Substitutions in a nanobody against sugar fermentation stimulation protein B

A surface that mixes aromatic rings with acidic side chains poses a chemical problem: a binder has to cover the rings without stripping water from the nearby charges and leaving them unpaired. This site on sugar fermentation stimulation protein B from Enterobacterales, formed by helices and loops, was such a surface.

Target sequence: MDKFIDWHPADIIAGLHKKGTSMAAESRKNGLSSSTLANVLSRPWPKGEVIIAKVLETEPWIIWPSRYHDPITHEFIDRTKAMRRYVEAK

Starting nanobody: EVQLVESGGGLVQPGGSLRLSCAASGFTLSDYFMSWVRQAPGKGLEWIGVISKSGGTLYNPSLKSLVTISRDNSKNTLYLQMNSLRAEDTATYYCARKSYDSFSPGIDALDIWGQGTTVTVSS

Here is the predicted structure of the unmutated complex.
């Protein structure tokens, strides 16, 4: 019962479409093959998560909170340290 | 000049519902991540949840079914809806602003706090 619930993949895809883009389009914009970014939907990948979160104008830990918290203690785990430092430097 | 003022607390019966408000002045709510936090008598701070600049929310999993955070940008006001209240939900409830450079959920980097509003759940 007390678990972080990630966004459903369908909601992520729909969110991208509402922004006028797609998983494949964002993958290509970031120098990846058309199918590569979709891997973020099935497994943890901080770089891909940051790409998606930026398009959706939110944070990776809002979309995939289970990937950013200890499953027992619920302590936050910053798996995007490089992205965090980039924002802090600004 | 920057202020957060909570209101809406009071006495409520078990099983009841309550909506707390947090009026912000001196800054625009939607420019910041905003959080609700509570403190029960004799206990430490407990994070309730956060709302992002774009309106996305994340809740403490222990409270997810009981609470909803929302925002009315035209009134520069943050809300906390609480349902199915129990005696253990008796606490002082605070709204707080996350500093501009914070990316963690939880209670870290909350730089502006309201004075709190007290909710007592008792028959």
């Amino acid at each position: 019962m007390d678990k972080f619930i990630d966004w459903h993949p369908a909601d992520i895809i729909a969110g991208l479409h509402k922004k006028g883009t797609s998983m494949a389009a964002e993958s290509r914009k970031n120098g990846l093959s058309s199918s590569t970014l979709a891997n973020v939907l099935s497994r943890p990948w901080p770089k891909g998560e940051v790409i998606i979160a930026k398009v959706l104008e939110t944070e990776p830990w809002i979309i995939w909170p289970s990937r950013y918290h200890d499953p027992i203690t619920h302590e936050f785990i910053d798996r995007t340290k490089a992205m965090r430092r980039y924002v802090e430097a600004k | 000049e920057v202020q957060l003022v909570e209101s809406g607390g009071g006495l409520v019966q078990p099983g009841g519902s309550l909506r707390l408000s947090c009026a912000a002045s001196g800054f625009t709510l939607s420019d910041y991540f905003m959080s609700w936090v509570r403190q029960a008598p004799g206990k430490g701070l407990e994070w309730i949840g956060v709302i992002s600049k774009s309106g996305g929310t994340l809740y403490n999993p222990s409270l997810k079914s009981l609470v909803t955070i929302s925002r009315d940008n035209s009134k520069n006001t943050l809300y906390l809806q609480m349902n199915s209240l129990r005696a253990e939900d008796t606490a002082t409830y605070y709204c707080a602003r996350k500093s501009y450079d914070s990316f963690s959920p939880g209670i870290d980097a909350l730089d502006i706090w309201g004075q709190g509003t007290t909710v007592t759940v008792s028959s």

Every structure and outcome here came from computational prediction, and none was measured in an assay. Residues are numbered sequentially along each chain, without an antibody numbering scheme.

In the starting model, binder F33 in CDR1, V50 and L58 in CDR2, and P105 in CDR3 gathered around target W61, which also formed a hydrogen bond with the backbone of binder F103. Binder S104 and P105 lay against target F76. This nanobody was the first running best, and each design was made from the running best of the time.

The first design carried S52Y/D101P, and one would expect it to bind far more weakly than the start. Binder S52 in CDR2 had grazed target T58 and I62, and D101 in CDR3 had grazed target E88. The variant could not be placed reliably on the target. Tyrosine may have crowded the interface, or proline may have bent CDR3.

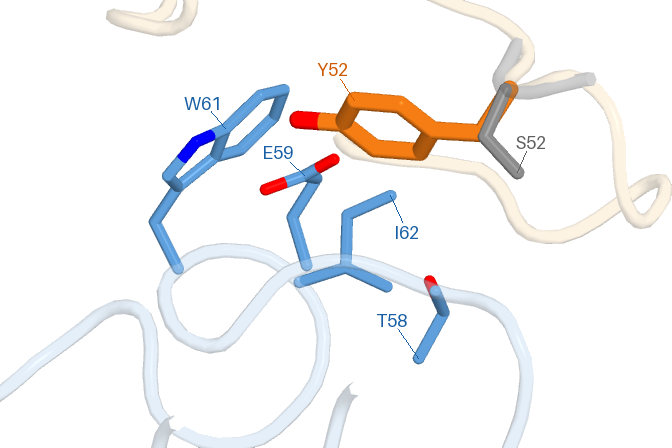
S52Y overlaid on the earlier pose, with the old side chain gray, the new one orange, and target T58, E59, W61 and I62 blue. Only one of the repeated predictions is pictured each time, with dashes for its possible hydrogen bonds; a bond that most other predictions lack is treated as absent in the text.

All told, the L58M variant was predicted to bind much more weakly. Binder L58 had rested against target F4, W61 and P65, and no dependable pose emerged with methionine. Both side chains are hydrophobic, so this patch may have depended on leucine's branched, less flexible shape.

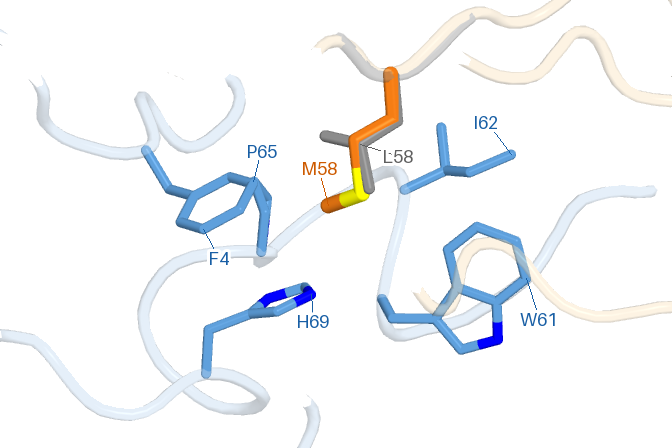
L58M overlaid on the earlier pose, beside target F4, W61 and P65.

The F103R/S104H design gave a large loss of predicted affinity. Binder F103 had contacted target E59 and R84, and S104 had met target F76, but the new residues had no trustworthy placement. Arginine might seem suited to an acidic neighborhood, yet losing the phenyl ring or enlarging position 104 could have outweighed any attraction.

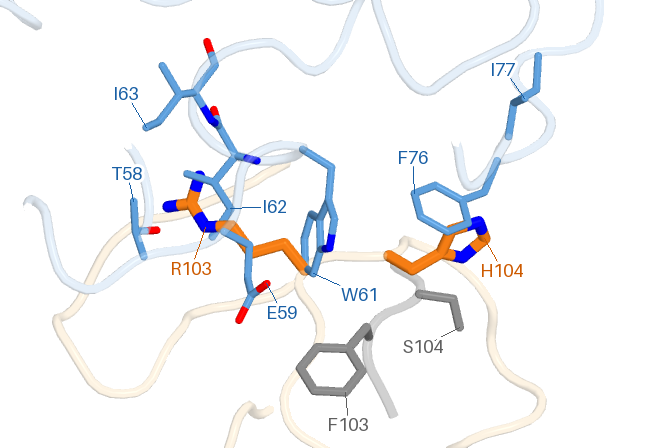
F103R/S104H overlaid on the earlier pose, near target E59, W61 and F76.

Relative to the running best, P105L was predicted to bind worse. Binder P105 had lain against target W61 and F76, whereas leucine's contacts were uncertain. Proline fits well against aromatic faces and restrains the backbone, and leucine probably could not do both jobs.

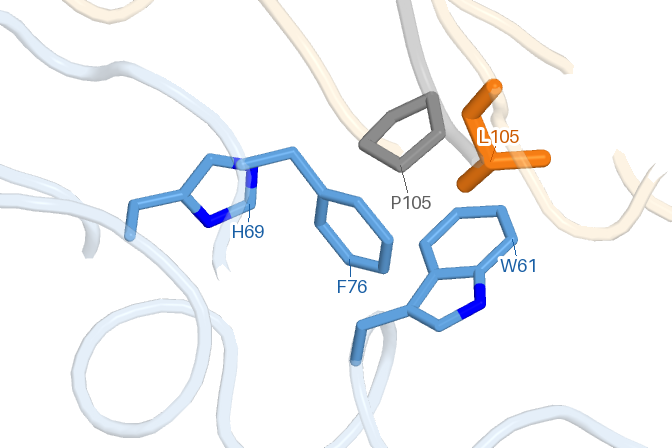
P105L overlaid on the earlier pose, with target W61, H69 and F76.

Carrying P105H, the nanobody was modelled as a weaker binder than the running best. Histidine offered a ring to target W61 and F76, but no reliable arrangement resulted. The two replacements together suggested a need for proline's compactness or rigidity.

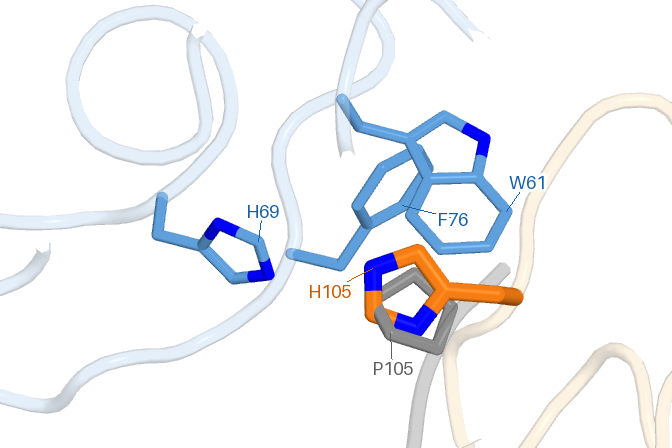
P105H with target W61, H69 and F76.

One would expect the S54L/D101S variant to bind more tightly than the running best. Binder S54 in CDR2 had touched target E57 and hydrogen-bonded to its backbone; leucine gave up the bond but kept the packing. S101 had no lasting contact, where aspartate had brushed target E88. Elsewhere, binder F33 gained contact with target I62, and binder K98 with target W61. Leucine's larger nonpolar surface may have helped, as may removing a negative charge near an acidic target. Their contributions could not be separated, and both were carried forward.

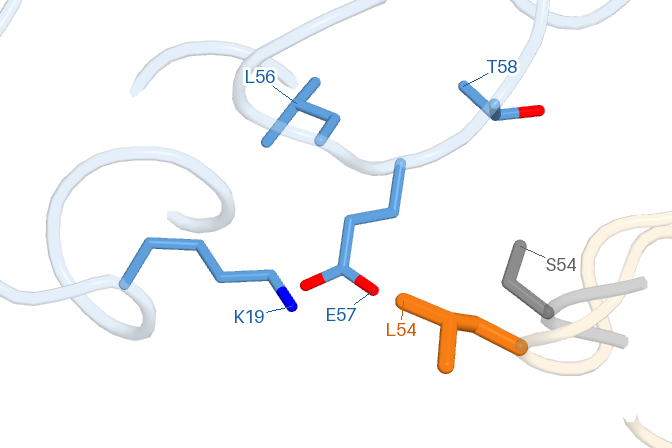
S54L with target K19, L56, E57 and T58.

The F103Y variant was computed to bind much more weakly. In the new running best, binder F103 nestled among target E59, P60, W61, Y68, F76, D78 and T80. Tyrosine kept the backbone hydrogen bond to target W61 but packed only against E59 and R84. The added hydroxyl apparently could not be accommodated where the plain ring had sat.

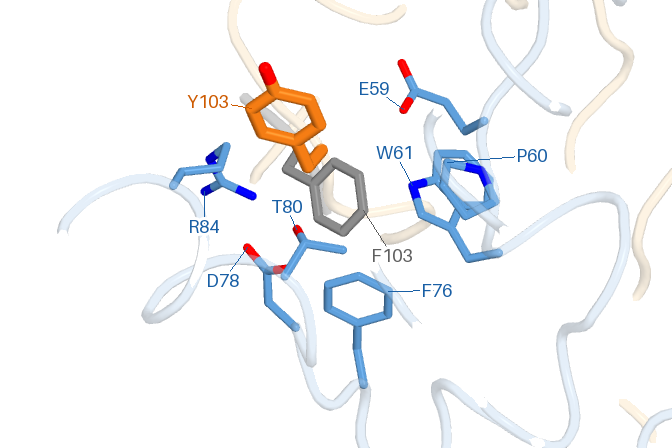
F103Y among target E59, P60, W61, F76, D78, T80 and R84.

For L58P/F103P, predicted affinity fell steeply. The substitutions removed the leucine beside target F4 and P65 and the ring beside target P60 and Y68, leaving no credible pose. Proline reaches less far than either residue and lacks a backbone NH, so both packing and hydrogen bonding may have suffered.

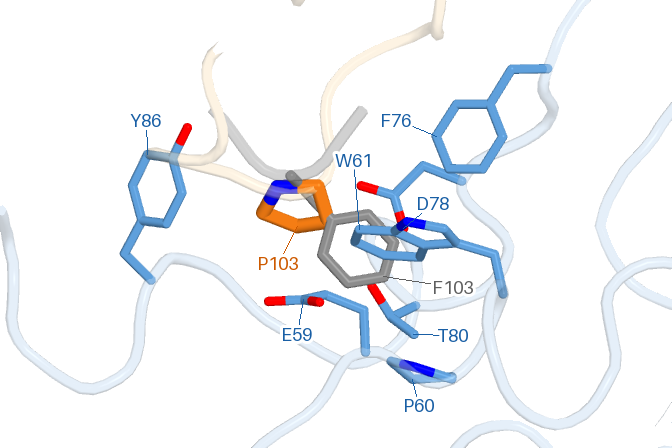
F103P with target E59, P60, W61 and F76.

Relative to the running best, L54Q/L58F was expected to bind far worse. Binder L54 had met target E57, and L58 the hydrophobic patch around target W61; neither replacement could be located with confidence. Phenylalanine may have been too bulky for that patch, although the polar glutamine could also have contributed.

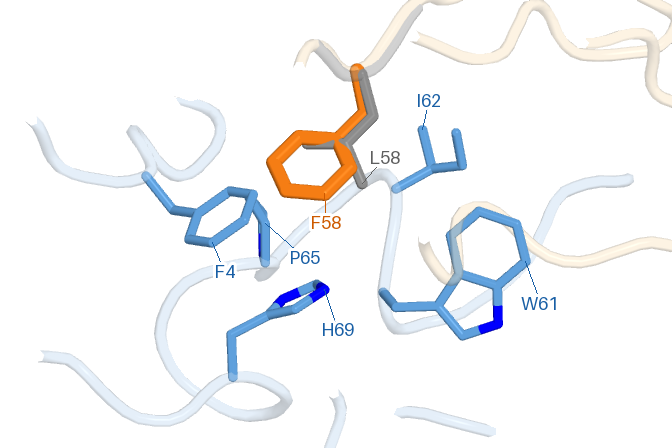
L58F overlaid on the earlier pose, beside target F4, W61 and P65.

With F33I/P105W, the nanobody was a much weaker predicted binder. Binder F33 had covered target T58, E59, W61 and I62, while P105 adjoined target W61 and F76. The variant had no well-defined pose. Shrinking one neighbor of target W61 while greatly enlarging another plausibly spoiled the fit around it.

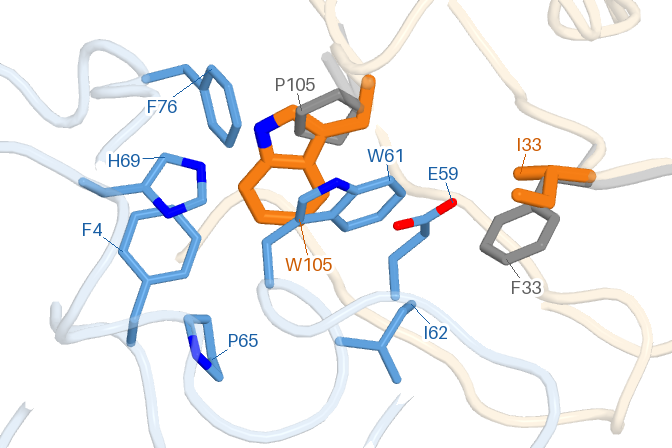
F33I/P105W overlaid on the earlier pose, near target E59, W61, I62 and F76.

One would expect K53H/Y59L to bind far more weakly than the running best. In CDR2, binder K53 had made no persistent contact and Y59 had only skimmed target F4. The variant's placement was uncertain, and these sparse contacts did not explain the loss.

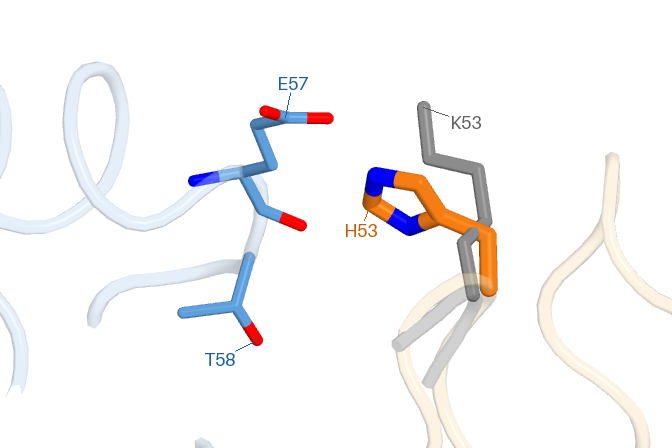
K53H overlaid on the earlier pose, near target E57 and T58.

All told, the Y59F/K98L variant was modelled as binding much more weakly. Binder Y59, at the edge of target F4, lost its hydroxyl, and K98 in CDR3, which had leaned on target W61, became shorter and branched. No reliable complex emerged. Lysine's long chain and positive charge can suit a tryptophan ring, but position 59 had also changed in the preceding design and could equally have been responsible.

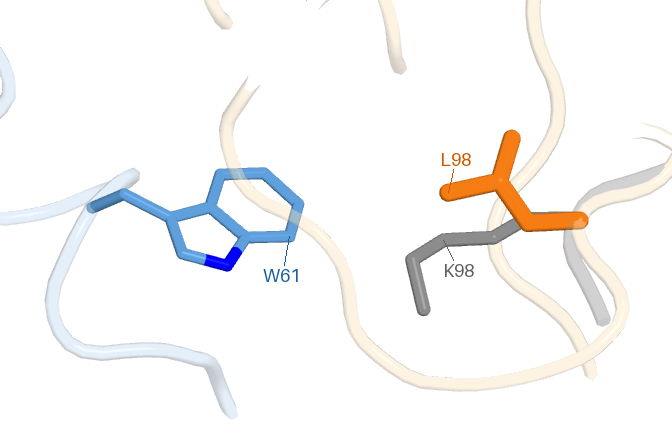
K98L overlaid on the earlier pose, beside target W61.

The L58V design brought a large loss of predicted affinity. Its pose was unresolved, but valine is shorter than leucine and probably could not span target F4, W61 and P65. Together with L58M, it suggested that shape mattered here beyond hydrophobicity alone.

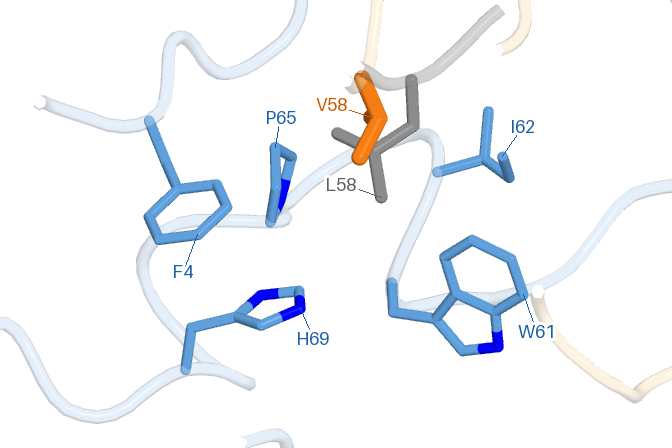
L58V with target F4, W61 and P65.

Against the running best, L54M/S104R was predicted to bind far worse. Where binder L54 had packed against target E57, methionine only brushed target K19, L56 and E57. Arginine retained serine's contact with target F76. Looser packing at 54 or a bulky charged group at 104 could have accounted for the loss.

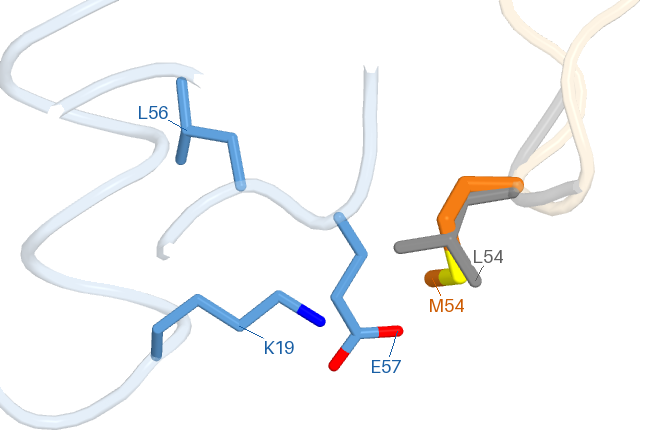
L54M with target K19, L56 and E57.

Carrying S104L, the nanobody was expected to be a much weaker binder. Leucine reached beyond target F76 to I77 and D78. Binder W47 gained contacts with target F4 and F76, and binder L58 also met F76, but binder F103 lost touch with it. The larger side chain seemed to rearrange the packing around target F76 at a cost that the added contacts did not repay.

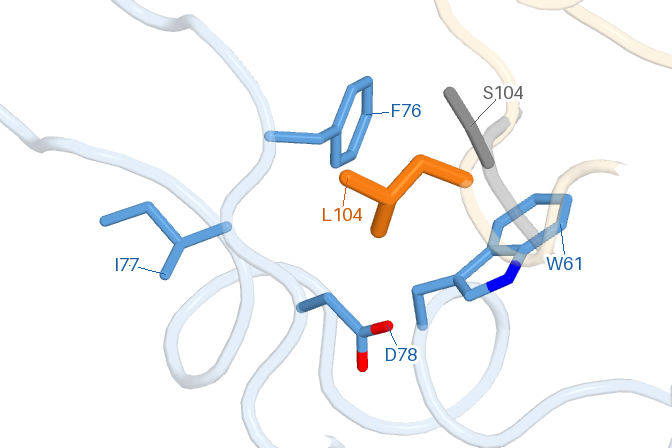
S104L with target W61, F76, I77 and D78.

One would expect the L29F variant to bind more tightly than the running best. Neither side chain at this CDR1 position made steady contact with the target, and binder F103 lost its backbone hydrogen bond to target W61, so the contacts did not explain the gain. Phenylalanine may have supported CDR1 from within the nanobody. L29F was carried forward alongside S54L/D101S.

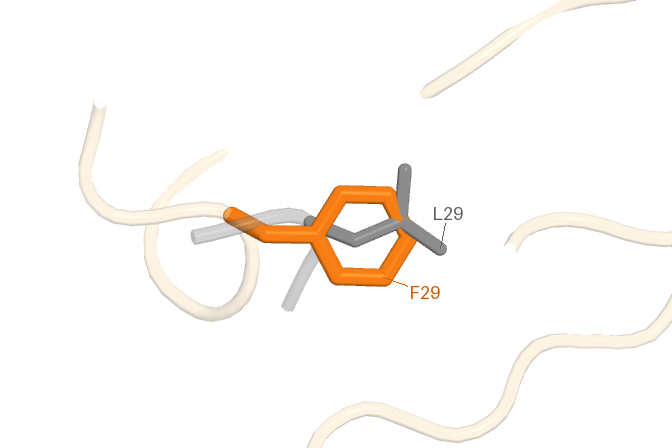
L29F, with no target residue close enough to be drawn.

The L54A/S104G variant was computed to bind more weakly than this new running best. Alanine lost leucine's contact with target E57, and glycine only grazed target W61 and F76, where serine had packed against F76. Binder F103 also lost contact with target E59. The smaller residues probably left useful surface uncovered, and glycine may have loosened CDR3.

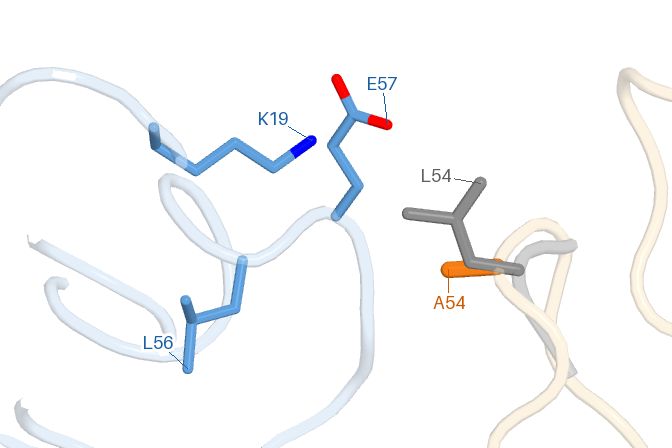
L54A with target K19, L56 and E57.

For L54K/S104V, predicted affinity dropped sharply. Lysine kept the packing against target E57 and added a salt bridge, while valine stayed on target F76. Binder Y100 reached target K90, and binder F103 regained its hydrogen bond to target W61 and exchanged target T80 for Y86. An exposed salt bridge often barely repays the cost of displacing water, and branched valine may have disturbed CDR3, but neither effect was isolated.

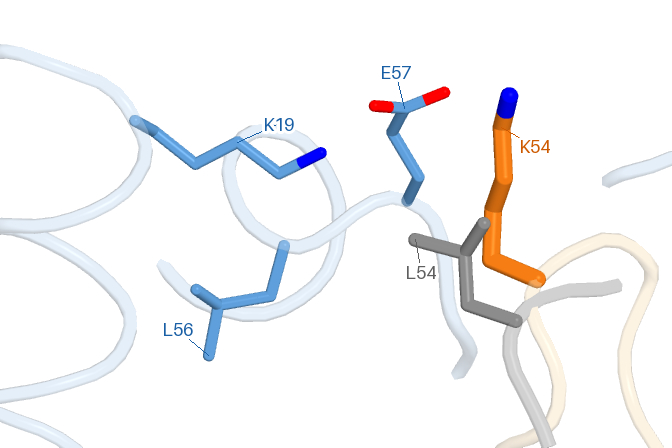
L54K with target K19, L56 and E57.

Relative to the running best, F33V was predicted to bind far worse. Binder F33 had spanned target T58, E59 and W61, whereas valine reached only W61, and the pose shifted. Binder W47 gained target F4 and F76, but binder P61 lost target H74, and binder F103 lost its packing against target E59 and W61. The broad ring at 33 probably helped set the orientation of the whole nanobody.

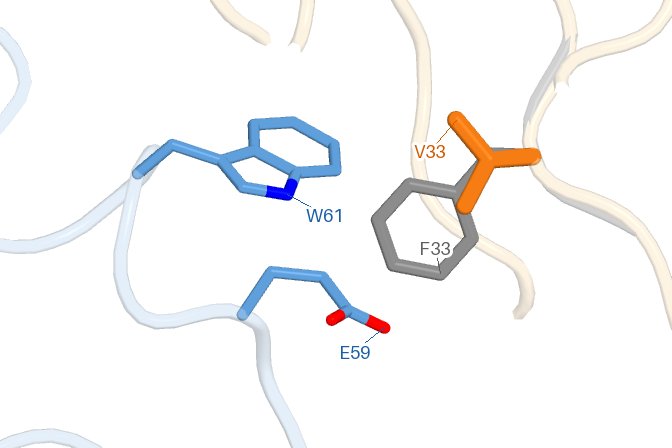
F33V, with the old binder overlaid on the new pose beside target E59 and W61.

The best design overall carried L29F/S54L/D101S. It had a confidently modelled interface and was predicted to bind far better than the start.

Final nanobody: EVQLVESGGGLVQPGGSLRLSCAASGFTFSDYFMSWVRQAPGKGLEWIGVISKLGGTLYNPSLKSLVTISRDNSKNTLYLQMNSLRAEDTATYYCARKSYSSFSPGIDALDIWGQGTTVTVSS

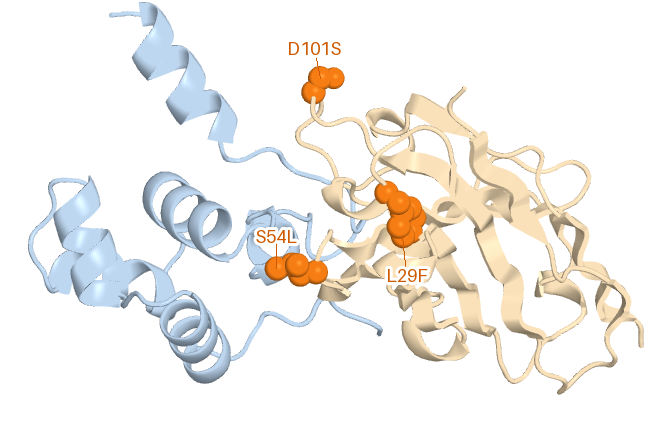
The final complex, with the target pale blue, the binder pale orange, and side chains that differ from the start as orange spheres.

The predictions favored a binder that fitted closely around target W61 and the neighboring F4 and F76. On the binder, this meant phenylalanine at 33, leucine at 58, phenylalanine without an added hydroxyl at 103, and proline at 105, supported by V50, K98 and framework P61. Serine was preferred at 104, beside target F76. Leucine at 54, against target E57, and serine at 101 were favored as a pair, and phenylalanine at 29 helped without steady target contact.

The predictions argued against reshaping the hydrophobic side chains around target W61, adding bulk at binder position 104, or assuming that residues with little contact were free to change. Extra contacts, hydrogen bonds and salt bridges were poor guides by themselves, and preserving the fit against the target's aromatic rings appeared to matter more.